Target sequence: MKKEEIKKFLIKIQKEQHKIIDKFNISIEGSVCDTSSKFKDVISFYILNENGIIKDISGKCGPCDPYAYITINILSKILKGLKLKDIRLDNDEIYKRFVRELGTEMDDDMRFHFETILKIVQEKVTS

Starting antibody Fv: VH: EVKLVESGGDLVKPGGSLKLSCAASGFRFSVYWMSWVRQTPDKRLEWVATIDLDGSDTYYPDSVKGRFTISRDNAKNTLYLQIDSLKSEDTAIYFCARGLSYSVMDYWGQGTSVTVSS VL: DIVMTQSPATLSVTPGDRVSLSCRASQTIRDYLHWYQQKSHESPRLLIKFADELQSGIPSRFSGSGSGSDFTLSINSVEPEDVGVYYCQNSYNGILTFGGGTKLEIK

Co-folded model of the target and the binder:
Amino acid sequence: MKKEEIKKFLIKIQKEQHKIIDKFNISIEGSVCDTSSKFKDVISFYILNENGIIKDISGKCGPCDPYAYITINILSKILKGLKLKDIRLDNDEIYKRFVRELGTEMDDDMRFHFETILKIVQEKVTS
Amino acid sequence: EVKLVESGGDLVKPGGSLKLSCAASGFRFSVYWMSWVRQTPDKRLEWVATIDLDGSDTYYPDSVKGRFTISRDNAKNTLYLQIDSLKSEDTAIYFCARGLSYSVMDYWGQGTSVTVSS
Amino acid sequence: DIVMTQSPATLSVTPGDRVSLSCRASQTIRDYLHWYQQKSHESPRLLIKFADELQSGIPSRFSGSGSGSDFTLSINSVEPEDVGVYYCQNSYNGILTFGGGTKLEIK
């Protein structure tokens, strides 16, 4: 993504005021280390699972790489309503929803964060 | 510039083995799904393997499962396909393909030819 | 397995024609349908993903439509460089299957 697209998205996310959900029964924590960056981003997701469906979800990281921040916020939007058992099987649907929400195809840095963070969620939810 | 260059195709006998390679450049190889797709002499396209970013998950159709092994070396930007117990129906041009997702392939190499003949 | 059926097998057209290529799945595949073009002696090129999303760098004369089991690739004004074989690809349930192709020719 170009710098202008990143700034525009960060402003959009701030206006939407994402906060940690009050009620959840799954907590996920992981870390992302981009090989082109020396930063290790600690990320968290909080999920309300009701009857195998993601009823609500929020993500947290901070301070984070802008790509990680964007990824967590978009995933929190698009994973809501999906069945937990299907998250690993729905890679194409999640990819489609992610690119649609982003408004553009992922560059390689965004792709690294998307694939890495999604895999953390998928592994923790299905283990 | 994205480039995918396949190599290792050959004329082989039934029951033999072959290892195909695909050299990738012009993009961050380690963050893409990669696939092998073959085109048989009748021009049909057949998916044969997909591998995730770090190689921990691999996927095959039933028709090749157990005989084909996809692998990758992210340090060398290289994708591999090991083909064992070769059959005449494995005769095809084998394409390496970069995946935008598990199944959506946005760049294909030029292919390498495998011929299985007695 | 999900069988993808393309019709017609060959389509002969005059430059400037509007054409439609059909792809039918043996069961519903939602919008998990992608289109590729293969010109003579070349590798396939992605045209359309998820039934109707035009890939970056593909001319706007190409468009896709349909969902469920019936899909169409349209070219609103065929150009001579569009000669080639067009394949649809299903990805529903993680098994990738291709149609048999439609060959587009110039009269």

The target is a bacterial NIF system FeS cluster assembly protein containing a NifU N-terminal domain. The site is mostly helical, with aromatic Y95 and F112 among charged residues such as D92, E93, K96, D108 and R111, while loops contribute D34 and E105. Every structure and change in binding here is computed, not measured.

Numbering runs sequentially along each chain, and residues without a heavy-chain or light-chain label belong to the target. Each candidate is built on and compared with the reference, the best design so far.

## Candidate 1

What does light-chain R30->G do to binding? It sharply reduces predicted binding. This CDR-L1 arginine forms a salt bridge with E93, and with glycine the antibody cannot be placed reliably. Lost charge pairing or a looser loop could be responsible.

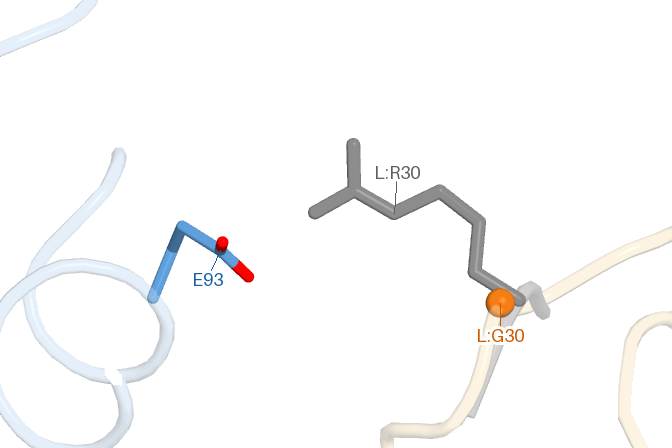
Light-chain R30->G is overlaid on the reference pose near E93, with the old side chain gray, the new residue orange and the target blue. Only one of the repeated predictions is pictured each time, with dashes for its possible hydrogen bonds; the text follows the consensus of the predictions, so the two can differ.

## Candidate 2

Consider heavy-chain Y32->V + G99->D: does the pair raise, lower or preserve binding? It lowers modelled binding greatly, leaving no trustworthy pose. In CDR-H1, heavy-chain Y32 hydrogen-bonds to D108 and lies against R111, while heavy-chain G99 in CDR-H3 only grazes R111. Valine may be too short, or aspartate may crowd a tight spot.

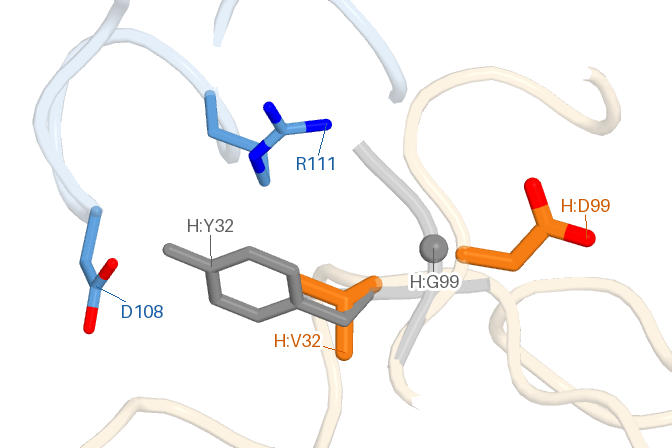
Heavy-chain Y32->V + G99->D is overlaid on the reference pose beside D108 and R111.

## Candidate 3

What's the verdict on heavy-chain V31->I + light-chain Y32->K? Favourable: predicted binding improves, and this becomes the reference. In CDR-H1, isoleucine keeps valine's contacts with R111 and F112 and also reaches D108. In CDR-L1, lysine turns a hydrogen bond with E93 into a salt bridge, though it sits near positive K96. Either gain may offset the hydrogen bond that heavy-chain W33 loses with E115.

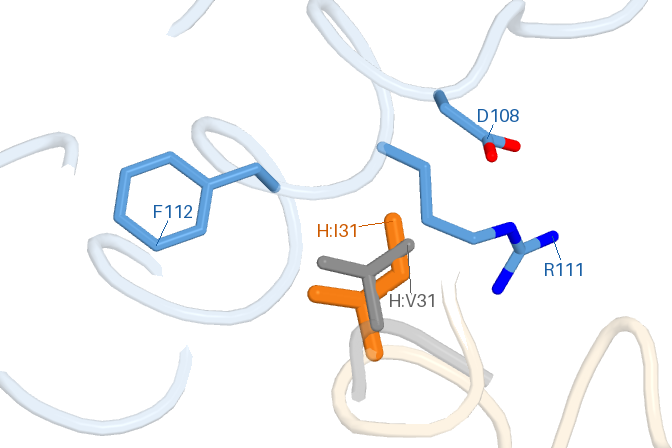
Heavy-chain V31->I is shown with D108, R111 and F112.

## Candidate 4

Is heavy-chain Y102->V + light-chain E53->I likely to hurt? No, predicted binding stays about the same, so the reference stands. In CDR-H3, valine still touches N91 but loses tyrosine's backbone hydrogen bond to D92. In CDR-L2, isoleucine rests against R100 in place of a salt bridge. New bridges, from light-chain D52 to R100 and light-chain K49 to E105, may balance the losses.

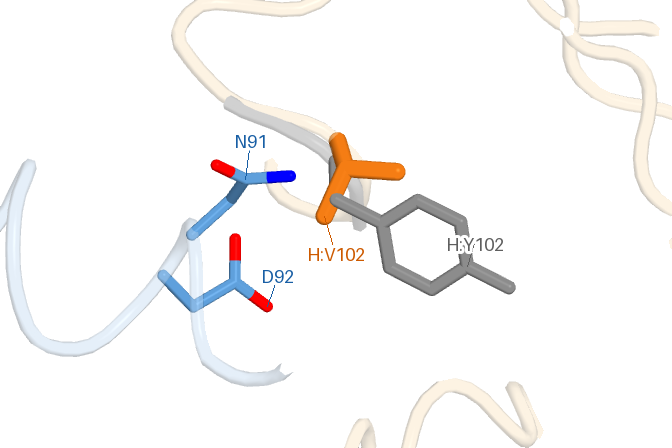
Heavy-chain Y102->V is shown with N91 and D92.

## Candidate 5

How does heavy-chain R28->T affect binding? The prediction is much weaker binding, with no dependable pose. This CDR-H1 arginine pairs with D34 and lies along D108 and F112. Short, neutral threonine probably cannot do both jobs.

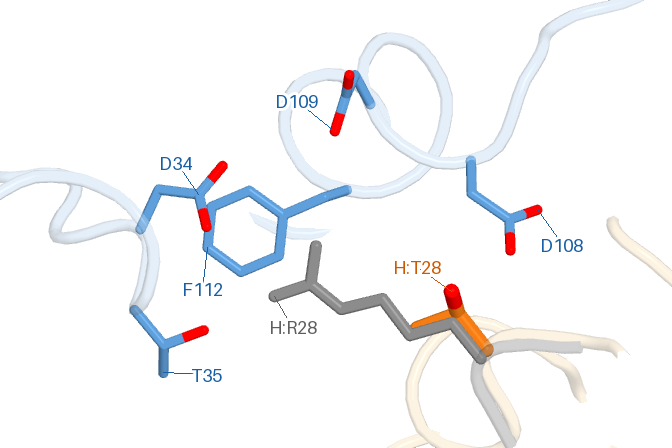
Heavy-chain R28->T is overlaid on the reference pose near D34, D108, D109 and F112.

## Candidate 6

Does heavy-chain L100->Y + light-chain E53->D raise, lower or preserve binding? It lowers computed binding. The CDR-H3 tyrosine hydrogen-bonds to E105 but gives up leucine's packing against Y95, which light-chain F50 also loses. Aspartate drops glutamate's bridge to R100 and sits near negative E105. Uncovering Y95 and charge repulsion are both plausible costs.

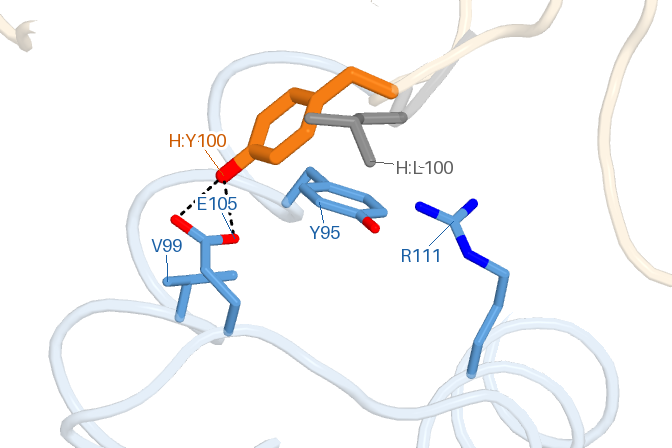
Heavy-chain L100->Y is shown with Y95, V99, E105 and R111.

## Candidate 7

How should we judge heavy-chain D52->G + light-chain K32->G? Favourably: modelled binding improves, and both glycines enter the reference. The old side chains pair with K119 and E93 respectively, whereas neither glycine holds a steady contact. However, heavy-chain D57 in CDR-H2 switches from R88 to K119, and heavy-chain W33 regains E115. This rearrangement, or removing a positive charge beside K96, may explain the gain.

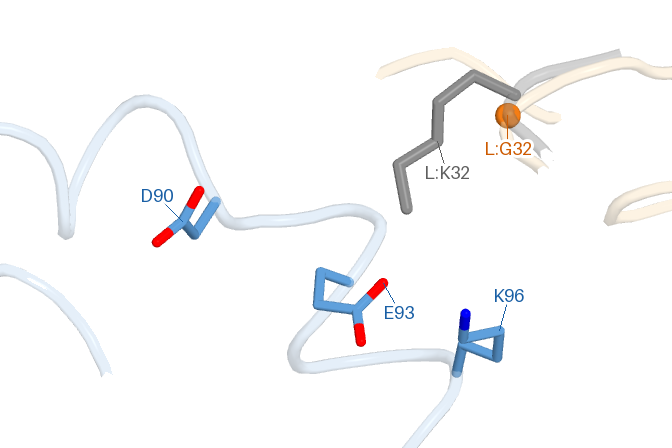
Light-chain K32->G is shown with D90, E93 and K96.

## Candidate 8

Would you expect heavy-chain S56->G + S101->T to hurt? Yes, it is predicted to hurt badly. Glycine removes a CDR-H2 hydrogen bond to K119. Threonine keeps serine's hydrogen bond to D92 and contact with Y95, but neighbouring heavy-chain Y102 and S103 lose their backbone bonds to D92. Its extra methyl may distort CDR-H3 around that carboxylate.

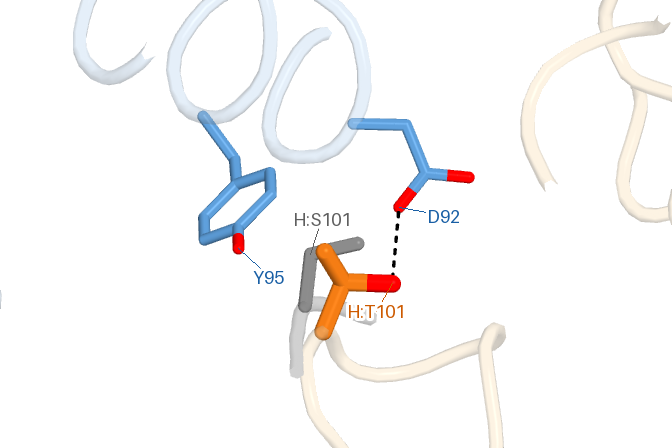
Heavy-chain S101->T is shown with D92 and Y95.

## Candidate 9

What follows from heavy-chain G99->L + light-chain D31->L? Predicted binding falls steeply. The CDR-H3 leucine finds no lasting contact where glycine grazes R111. The CDR-L1 leucine touches E93 and K96 but forfeits aspartate's salt bridge to K96. The whole pose shifts, perhaps because of added bulk or the missing charge.

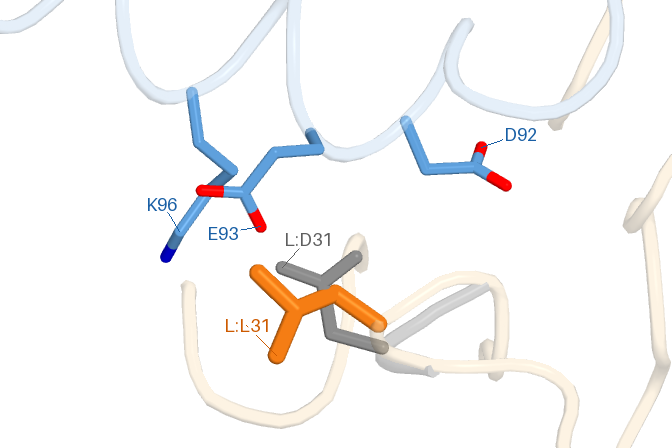
Light-chain D31->L is shown near D92, E93 and K96, with the reference laid onto the candidate's pose.

## Candidate 10

Take heavy-chain L100->R + light-chain F50->A: does binding rise, fall or hold? It falls a long way in the model, and no reliable pose emerges. The original leucine and CDR-L2 phenylalanine both press against Y95, and the phenylalanine also meets D92 and K96. Charging one and truncating the other probably dismantles this hydrophobic cluster.

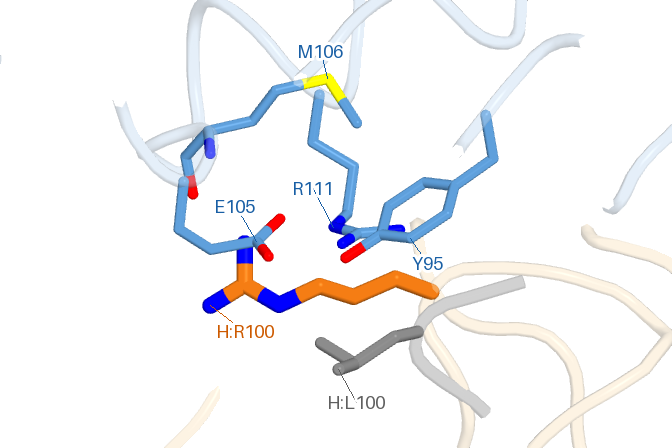
Heavy-chain L100->R is overlaid on the reference pose near Y95, E105, M106 and R111.

## Candidate 11

What's the verdict on light-chain E53->M? Favourable, with stronger predicted binding, so methionine joins the reference. It exchanges the salt bridge to R100 for packing against V99 and R100, suggesting that a flexible nonpolar side chain suits this patch. Elsewhere, heavy-chain R28 and Y32 recover hydrogen bonds to D108, while some polar contacts with E115 and K119 disappear.

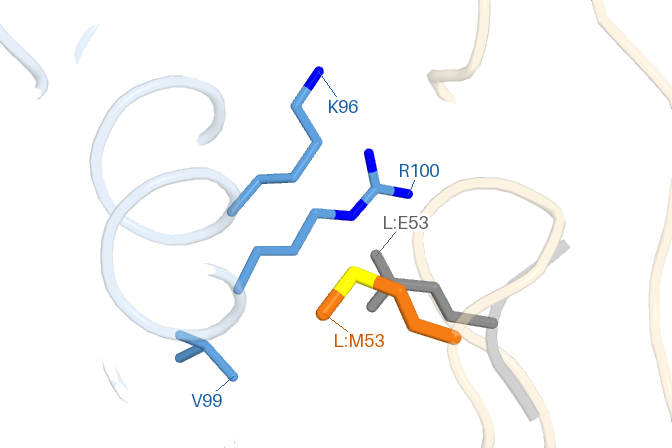
Light-chain E53->M is shown with K96, V99 and R100.

## Candidate 12

Is heavy-chain Y102->L + light-chain F50->W likely to harm the interaction? Yes, computed binding weakens. Leucine keeps the backbone bond to D92 but loses the one to N91, along with tyrosine's packing against R88 and D92. Tryptophan retains D92 and K96 but loses Y95, so a larger ring may fit less well.

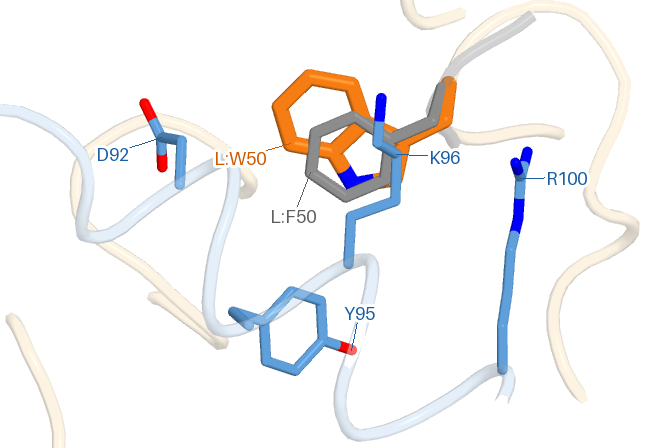
Light-chain F50->W is shown with D92, Y95, K96 and R100.

## Candidate 13

What is the consequence of heavy-chain Y32->F + L100->F? Predicted binding is reduced. Without the hydroxyl, heavy-chain F32 keeps R111 but lets go of D108. Heavy-chain F100 still meets Y95 and R111 but no longer E105. Either loss could matter.

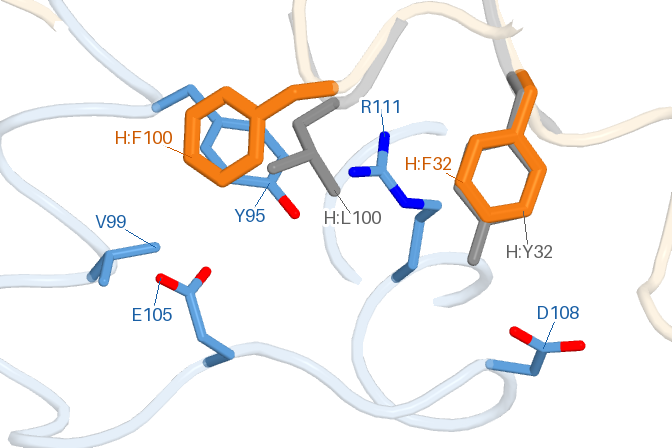
Heavy-chain Y32->F + L100->F is shown with Y95, E105, D108 and R111.

## Candidate 14

Does light-chain S91->A raise, lower or preserve binding? It roughly preserves modelled binding, and the reference stays. This CDR-L3 serine only brushes L89 and D92, and alanine still brushes D92, so the hydroxyl seems dispensable. Light-chain M53 slips off V99 with little apparent cost.

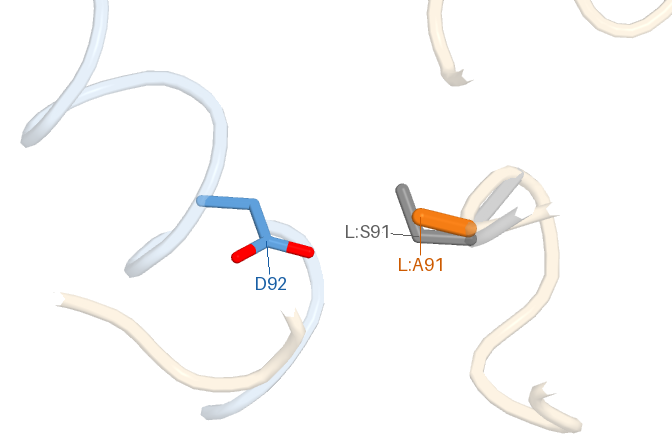
Light-chain S91->A is shown with D92.

## The design and its target

The best design is candidate 11, carrying heavy-chain V31->I + D52->G and light-chain Y32->G + E53->M. It is predicted to bind far better than the start, with a confidently modelled interface.

Its sequence: VH: EVKLVESGGDLVKPGGSLKLSCAASGFRFSIYWMSWVRQTPDKRLEWVATIGLDGSDTYYPDSVKGRFTISRDNAKNTLYLQIDSLKSEDTAIYFCARGLSYSVMDYWGQGTSVTVSS VL: DIVMTQSPATLSVTPGDRVSLSCRASQTIRDGLHWYQQKSHESPRLLIKFADMLQSGIPSRFSGSGSGSDFTLSINSVEPEDVGVYYCQNSYNGILTFGGGTKLEIK

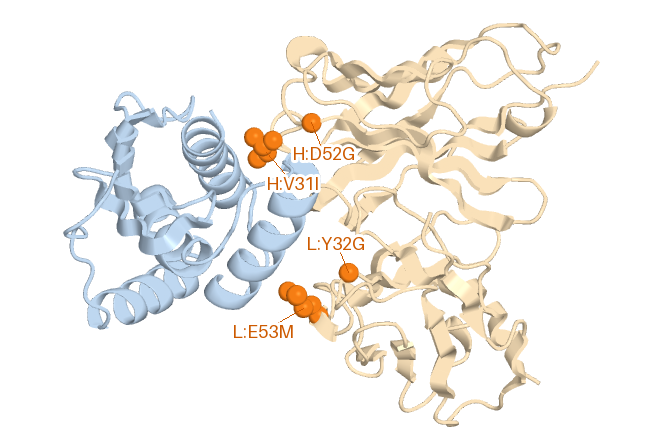
The whole complex shows the target in pale blue and the antibody in pale orange, with changed side chains as orange spheres.

So what does this target want? In CDR-H1, the predictions favour a long, positive heavy-chain R28 reaching D34 and D109, with nonpolar heavy-chain I31 and aromatic heavy-chain Y32 against D108 and R111. At the centre, they favour hydrophobic heavy-chain L100 and light-chain F50 around Y95, while heavy-chain S101, Y102 and S103 hydrogen-bond to D92. Nearby, they favour acidic light-chain D31 facing K96 and flexible, nonpolar light-chain M53 over V99 and R100. Light-chain R30 seems worth keeping, although it is not among the final contacts.

The predictions discourage shortening either arginine, enlarging heavy-chain G99, branching heavy-chain S101 or disturbing the packing around Y95. Of these warnings, only those about the arginines rest on single edits, and the others are inferred from pairs. Not every salt bridge needs saving: predicted binding improves in candidates that give them up at heavy-chain position 52 and light-chain positions 32 and 53.